Scientist: A tryptophan on a strand of our target, a SinR family protein from the Rhizobium/Agrobacterium group, meets both a helix and a loop of this 79-residue minibinder.

The target sequence is: MTKYFSIATEGMTAAEEKTLAEAWRSYGWWHGIANFWLLRDHTEKMTAASIRDTIRSVAPTARVMVLDVEPATWAGSSLNQANREWLKSYWPPEGK

The starting binder is: NNLRSEEENARLYYLAEEIAKEIFYKKAKEEGIPEEKIEYYFEKYFLYIPSPMPGYSEEDIRKYLEKVIKEFIEDIKNQ

Structure prediction before any mutation:
Amino acid sequence: MTKYFSIATEGMTAAEEKTLAEAWRSYGWWHGIANFWLLRDHTEKMTAASIRDTIRSVAPTARVMVLDVEPATWAGSSLNQANREWLKSYWPPEGK
Amino acid sequence: NNLRSEEENARLYYLAEEIAKEIFYKKAKEEGIPEEKIEYYFEKYFLYIPSPMPGYSEEDIRKYLEKVIKEFIEDIKNQ
């Protein structure tokens, strides 16, 4: 069963954020809002702790919070089309 | 299902970045964004493009990126 995470960060540089996206290149990730990531793990191997550790290794001074979540619904405002389409397609766990 | 090999997913990520850079640089120049600022804006906005999902063809990725990059260029022009 695919795992879902919500991630808040503070104090990451743009270079650190790019490194993070590259570390997650094999997964579904969403970063349509500054300091906020959604992560979709089809392998089911990630945990909130392992994600925190990955972020800490990339950005050792950043503050981070990771939530292991079960998405039910979402609502956004002023999101661009690509970010809305990603959420519609990949964030709710139910079939389309 | 959504599963692909990790190698294939990584390839799609790097392919999407390459295509995004191509489209962004071309459209930014066409729209008059100062050449010395194009790399800065690309690096700033690329992180707001969500990851490509498994099953996207190169054509799917290109169509998707054309749409999102058009929005970014308009956003830059209105600053």
């Amino acid at each position: 069963m695919t795992k879902y995470f919500s991630i808040a960060t503070e104090g990451m540089t743009a270079a650190e954020e790019k490194t993070l996206a590259e570390a997650w290149r094999s997964y579904g990730w969403w970063h349509g809002i500054a300091n906020f990531w959604l992560l979709r793990d089809h392998t089911e191997k990630m945990t909130a702790a392992s994600i925190r550790d990955t972020i800490r290794s990339v950005a050792p001074t950043a503050r981070v919070m990771v939530l292991d979540v079960e998405p039910a619904t979402w609502a956004g405002s002023s999101l661009n089309q690509a970010n809305r389409e990603w959420l519609k397609s990949y964030w709710p766990p139910e079939g389309k | 299902n959504n599963l692909r090999s990790e190698e294939e997913n990584a390839r799609l990520y790097y392919l999407a970045e390459e295509i995004a850079k191509e489209i962004f640089y071309k459209k930014a120049k066409e729209e008059g964004i100062p050449e010395e600022k194009i790399e800065y804006y690309f690096e700033k906005y690329f992180l707001y493009i969500p990851s490509p999902m498994p099953g996207y063809s190169e054509e799917d990725i290109r169509k998707y990126l054309e749409k999102v990059i058009k929005e970014f260029i308009e956003d830059i022009k209105n600053q």

Colleague: The structures and binding changes here are a model's predictions, and none is a measurement. Each step makes replacements in the template, the best binder so far.

Scientist: The first step is A10Y with F72S. Binder A10, in helix 1, rests against target R25, and F72, in helix 3, grazes target N80. Does the binder hold on any differently?

Colleague: Yes, it is predicted to lose hold. No reliable pose emerges, so crowding by the tyrosine is only a guess.

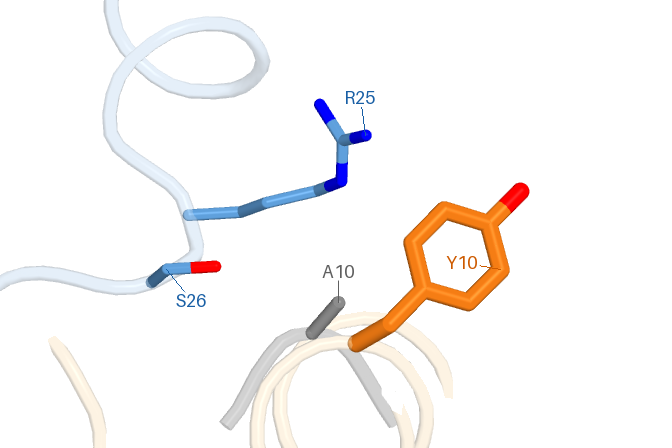
A10Y beside target R25 and S26, with the old side chain gray, the new one orange and target residues blue. Throughout, dashed lines are the polar contacts of just the one model drawn; the discussion ignores those that don't recur across predictions.

Scientist: Tell me what E6K, M53P and Y64Q do to affinity. E6 contacts target S26, loop residue M53 lies against target R40, W86 and Y90, and Y64 meets target A82.

Colleague: They raise predicted affinity, and all three enter the template. K6 keeps target S26, reaches T43 and hydrogen-bonds to Y27. P53 touches target E85, and Q64 stays on target A82. Lysine's reach or a stiffer loop may help, but the credit cannot be divided.

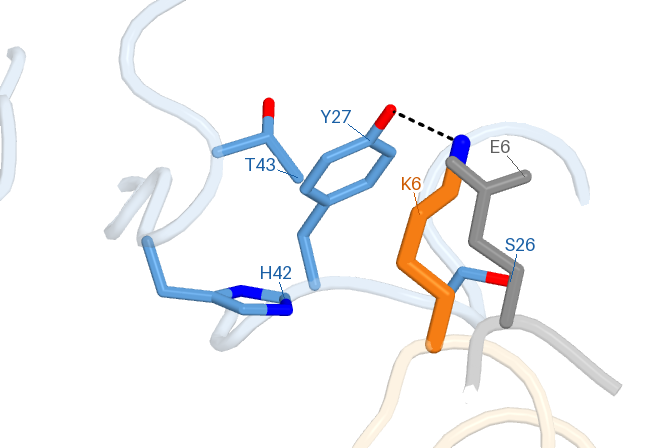
E6K beside target S26, Y27, H42 and T43.

Scientist: With A10Q and V68S, does the binder become less sticky? A10 sits on target R25, and V68, in helix 3, on target N80 and A82.

Colleague: Yes, far less sticky in the prediction. There is no trustworthy pose to explain it, though glutamine needs more room and serine offers less nonpolar surface.

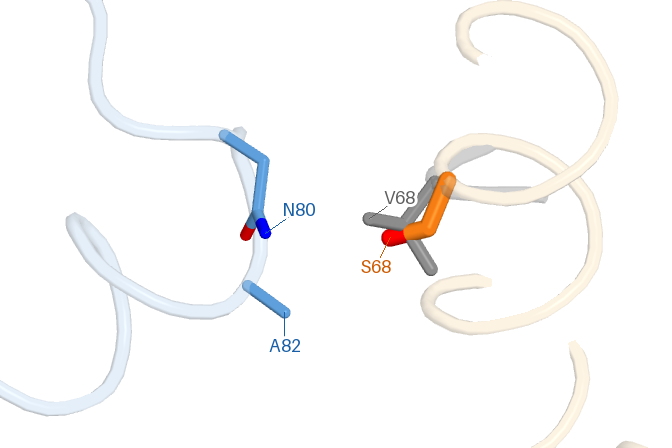
V68S laid onto the template's pose, near target N80 and A82.

Scientist: I need a binder at least as good as the template. Does E17A with V68I clear that bar? Binder E17 forms a salt bridge with target K18, while V68 touches target N80 and A82.

Colleague: No, predicted binding falls far short. A17 has no steady partner, and I68 keeps only target A82. Losing the charge pair is a plausible cause.

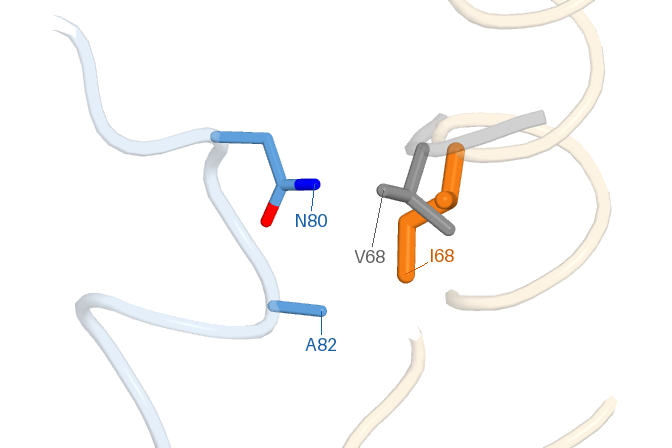
V68I beside target N80 and A82.

Scientist: If we swap in A10L and P54F, does the hold change? A10 touches target R25, and loop residue P54 rests on target S89 and Y90.

Colleague: Yes, the modelled hold weakens. L10 still meets target R25, and the F54 backbone hydrogen-bonds to target Y90, but binder Y13 loses target A21 and E22. The added bulk may shift helix 1.

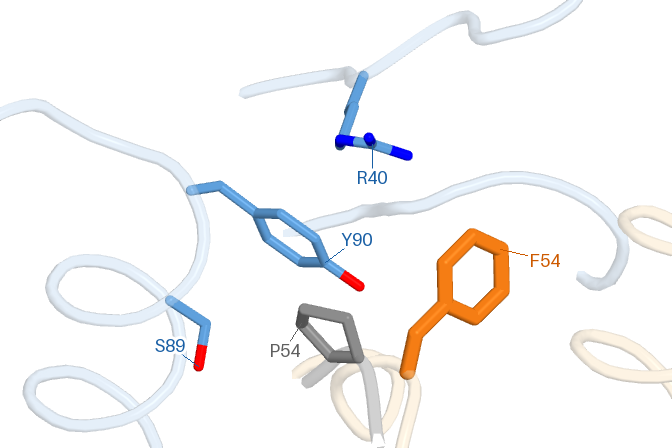
P54F beside target R40, S89 and Y90.

Scientist: What do R4K and K6P do to affinity? R4 brushes target H42 and Y90, and K6 hydrogen-bonds to target S26 and Y27.

Colleague: They lower computed affinity. K4 only grazes target H42, and P6 makes faint contacts without either hydrogen bond. Proline probably lacks the reach needed here.

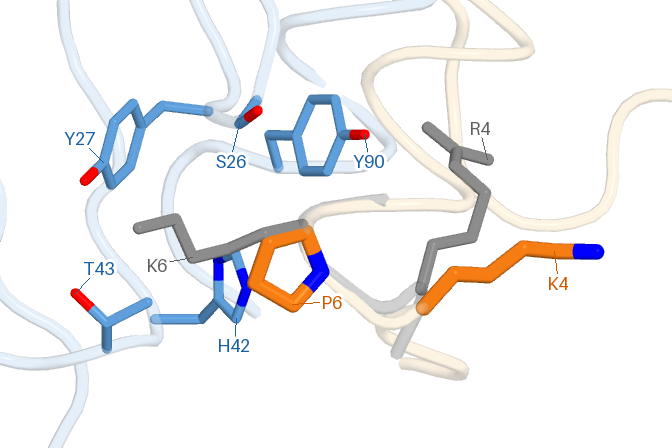
K6P and R4K near target S26, Y27, H42, T43 and Y90.

Scientist: Is the binder less sticky with L3E and P54A? L3, in the opening loop, leans on target H42, and P54 on target S89 and Y90.

Colleague: No, it is predicted to be much stickier, and both join the template. E3 keeps target H42 and adds a salt bridge to target R40, while the A54 backbone hydrogen-bonds to target Y90. F54 makes that bond too, so the charge pair is the more tempting explanation, though it is not isolated.

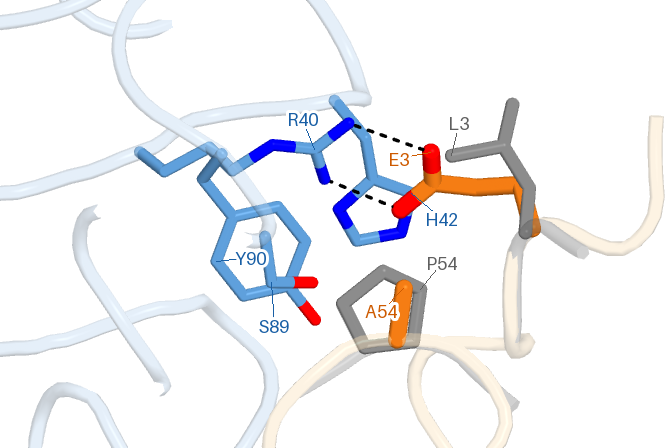
P54A and L3E near target R40, H42, S89 and Y90.

Scientist: Does P53H with V68S measure up to this template? P53 skims target E85, W86, S89 and Y90, and V68 rests on target N80 and A82.

Colleague: No, modelled binding falls far below it. H53 hydrogen-bonds to the target's R25 backbone, and S68 scarcely reaches target A82. A rearranged loop or lost valine packing could be responsible, and both steps containing V68S fare badly.

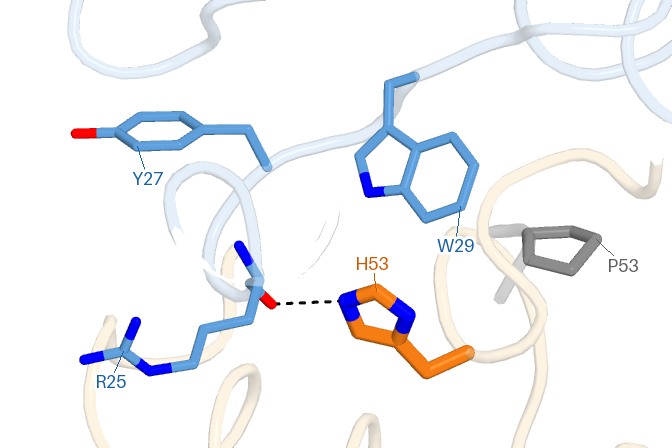
P53H near target R25, Y27 and W29, with the old binder laid onto the new pose.

Scientist: Do L47P and Y56D alter the hold? L47, in helix 2, touches target E17 and K18, and its backbone bonds to target H31. Y56 grazes target E85.

Colleague: Yes, the predicted hold improves, and the template takes both. P47 keeps the packing without that bond, and D56 has no stable contact. Elsewhere, binder R4 gains hydrogen bonds to target H42 and Y90, and binder K44 meets target A14, so the benefit may be indirect.

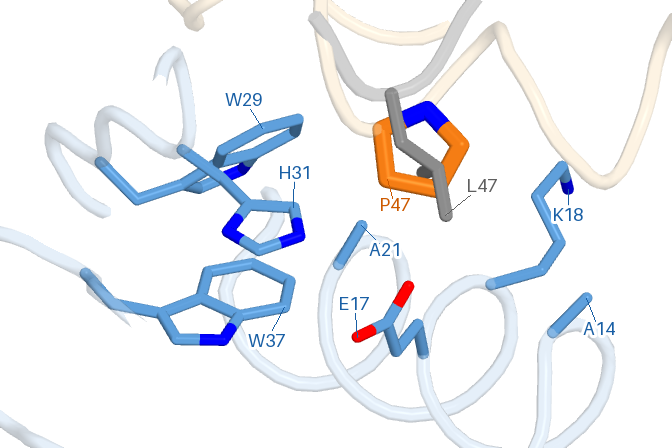
L47P among target A14, E17, K18, W29 and H31.

Scientist: How do E43M and F46K affect affinity? Both are in helix 2, where E43 brushes target A14 and K18, and F46 lies against that lysine.

Colleague: They lower predicted affinity sharply. The pose is uncertain, but putting a positive charge beside target K18 could cause repulsion.

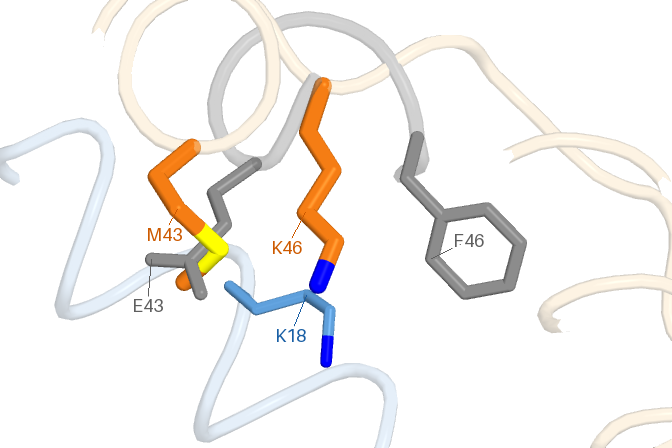
F46K and E43M laid onto the template's pose, beside target K18.

Scientist: Do N9G and Y48V cost any stickiness? N9 hydrogen-bonds to the target's S26 backbone, and Y48 covers the target loop from H31 to A34.

Colleague: Yes, a great deal in the model. G9 hardly reaches the target, and V48 leaves that loop, making only a backbone bond to target N83. Both seem too small, and glycine may also loosen helix 1.

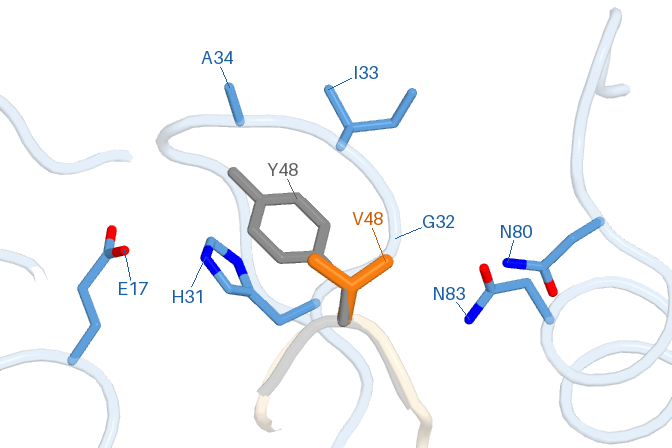
Y48V beside target H31, G32, I33, A34 and N83.

Scientist: Do K6Q, E17Q and V68I clear the template's bar? K6 touches target S26 and T43, binder E17 pairs with target K18, and V68 meets target N80.

Colleague: Yes, they roughly match its predicted binding, though the template stays. Q6 adds a hydrogen bond to target Y27, Q17 hydrogen-bonds to target K18, and I68 keeps target N80. Compared with E17A, also paired with V68I, this suggests a neutral polar partner can serve that lysine.

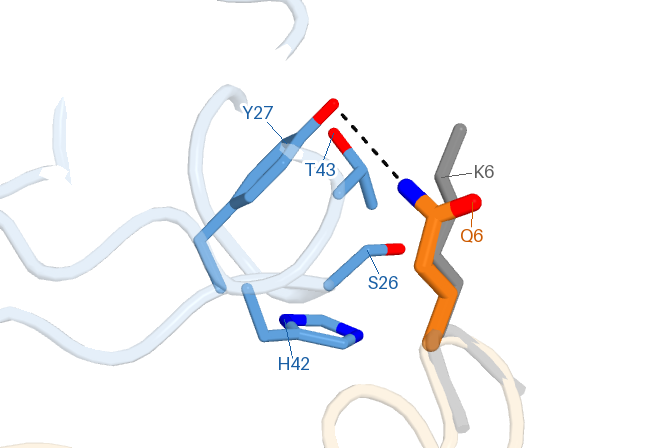
K6Q beside target S26, Y27, H42 and T43.

Scientist: With Y14E and Q64E, is the hold any different? Y14, in helix 1, hydrogen-bonds to target E22 and R25, and Q64 skims target A82 and E85.

Colleague: Yes, it is predicted to be far weaker. E64 bonds to the target's A82 backbone, but E14 only grazes target R25. It probably misses the ring's packing, and target E22 may repel it.

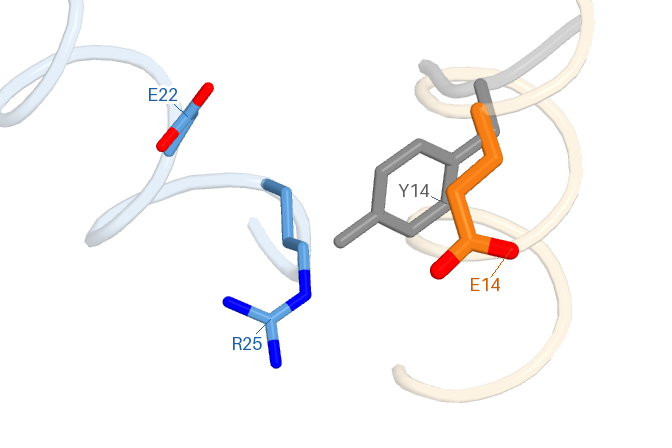
Y14E beside target E22 and R25.

Scientist: What happens to affinity with Y14K and A54Q? Y14 bridges target E22 and R25, and A54 touches target E85.

Colleague: Computed affinity drops steeply. Q54 adds a hydrogen bond to target S89, but K14 finds no lasting contact. Neither charge reproduces tyrosine's contacts, which suggests its ring and hydroxyl matter, although neither replacement comes alone.

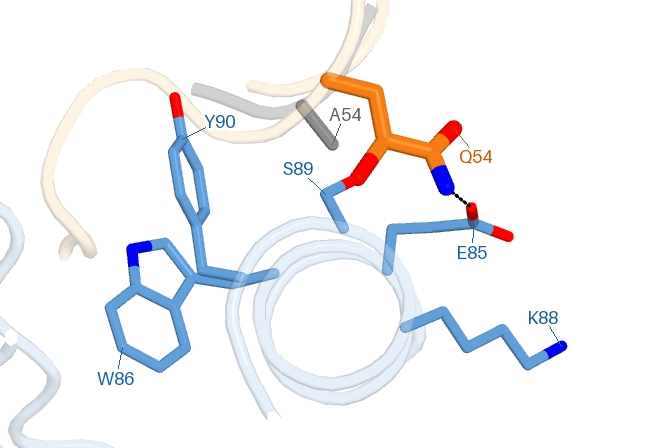
A54Q beside target E85, W86, K88, S89 and Y90.

Scientist: Do S51N and Q64I make it less sticky? Loop residue S51 pairs backbone to backbone with target W29, that strand tryptophan, and bonds to target W86. Q64 brushes target A82 and E85.

Colleague: No, it is predicted to be about equally sticky, and the template stands. N51 keeps those bonds and adds others to the target backbone at R25 and Y27, while I64 meets target Q81 and A82. Losses elsewhere, including binder K67's bond to target Q81, may cancel the gains.

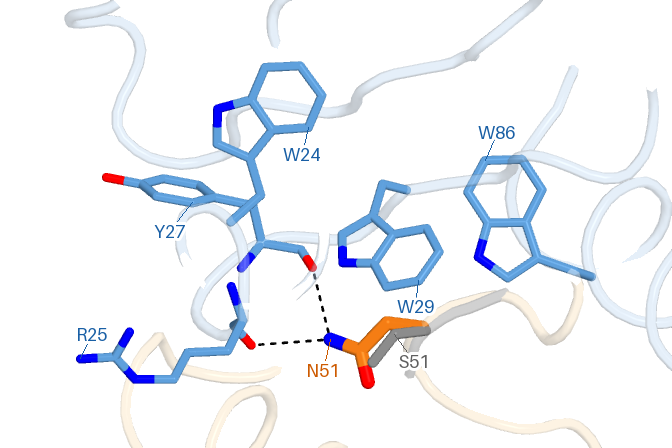
S51N among target W24, R25, Y27, W29 and W86.

Scientist: Is K6R with P50L at least as good as the template? K6 touches target S26 and T43, and P50 nestles among target W30, A82, N83 and W86.

Colleague: No, expected binding falls far short. R6 adds a bond to target Y27, but L50 leaves the pocket for target W29, and binder S51 loses its backbone pairing. Proline's compact ring probably both fits the pocket and shapes the loop.

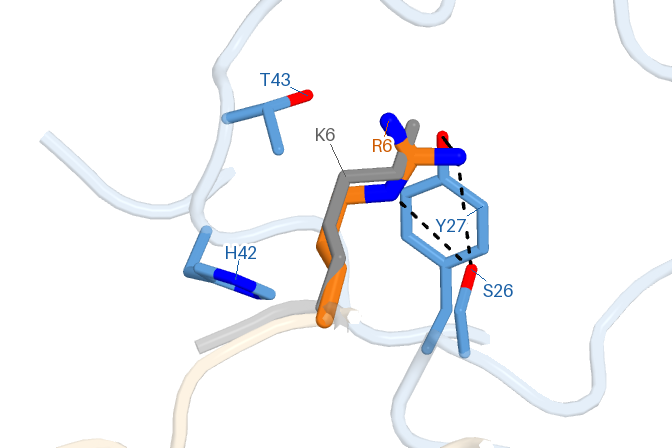
K6R beside target S26, Y27, H42 and T43.

Scientist: Does swapping in K6L and Y13K change the hold? K6 meets target S26 and T43, and Y13 spreads across target A21, E22, R25 and W29.

Colleague: Yes, the modelled hold is much weaker. L6 keeps its neighbors and K13 bonds to the target backbone, yet binder N9 and A10 lose contacts. Tyrosine's broad ring may be what seats helix 1.

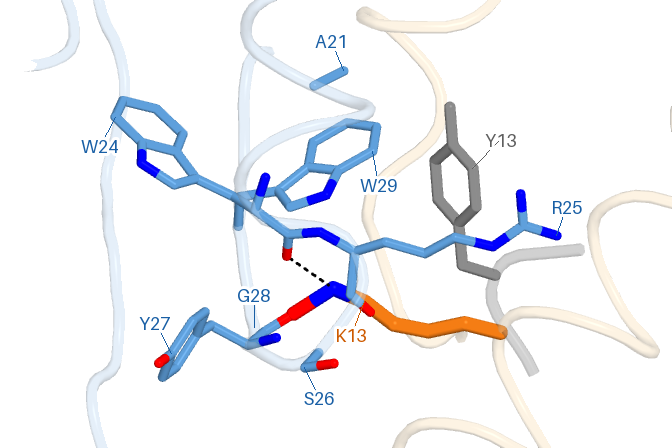
Y13K among target A21, W24, R25, Y27 and W29.

Scientist: Tell me what R4K and S51Y do to affinity. R4 hydrogen-bonds to target H42 and Y90, and S51 to target W29 and W86.

Colleague: They lower it in the prediction. Y51 preserves the backbone bonds, but K4 loses target Y90. Arginine's longer, forked side chain may matter, or the bulky tyrosine may disturb its neighbors.

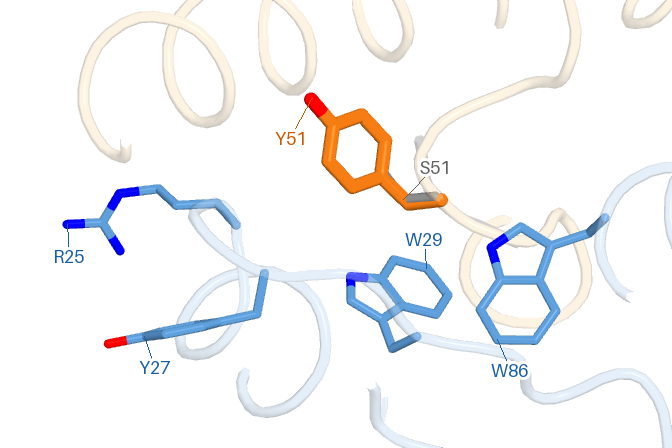
S51Y beside target R25, Y27, W29 and W86.

Scientist: With A10S, Y13W and E17Q, is the binder less sticky? A10 sits on target R25, Y13 spans target A21, E22, R25 and W29, and binder E17 pairs with target K18.

Colleague: Yes, it is predicted to be less sticky. S10 adds a hydrogen bond to target R25, but W13 loses target A21 and W29, and Q17 scarcely reaches target K18. The larger ring may fit poorly, though any of the three could contribute.

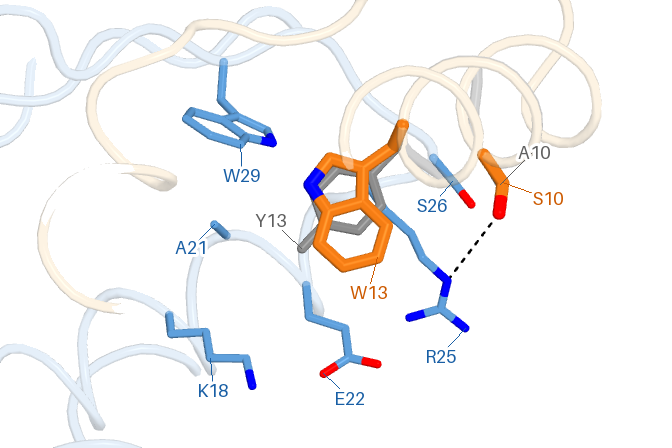
Y13W and A10S near target A21, E22, R25 and W29.

Scientist: Which design is best overall?

Colleague: The template carrying L3E, E6K, L47P, M53P, P54A, Y56D and Y64Q. Its predicted binding is far better than the starting binder's, and its interface is modelled with confidence.

Its sequence is: NNERSKEENARLYYLAEEIAKEIFYKKAKEEGIPEEKIEYYFEKYFPYIPSPPAGDSEEDIRKQLEKVIKEFIEDIKNQ

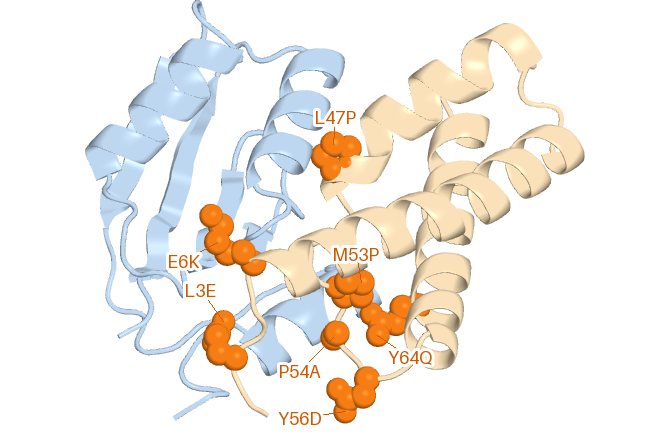
The final complex, with the target pale blue, the binder pale orange and side chains that differ from the start as orange spheres.

Scientist: So what does this target want from a binder?

Colleague: Since replacements come in groups, the lesson for each position is an inference. On helix 1, the predictions favor a small alanine at 10 against target R25, tyrosines at 13 and 14 around target E22 and R25, and a partner for target K18 at 17, most dependably glutamate. Near the binder's start, they favor glutamate at 3 for target R40, arginine at 4 for target Y90, and a long polar side chain at 6.

Further along, they favor phenylalanine at 46 and proline at 47 against target K18, tyrosine at 48 over the target's H31 loop, and proline at 50 between target W30 and W86. Position 51 should keep its backbone paired with target W29, with serine or asparagine, and 68 suits valine or isoleucine.

They argue against bulk at 10, lysine at 13 or 46, either charge at 14, proline at 6, leucine at 50, and smaller residues at 9, 17, 48 or 68. An extra hydrogen bond seldom improves predicted binding when existing packing is lost along the way.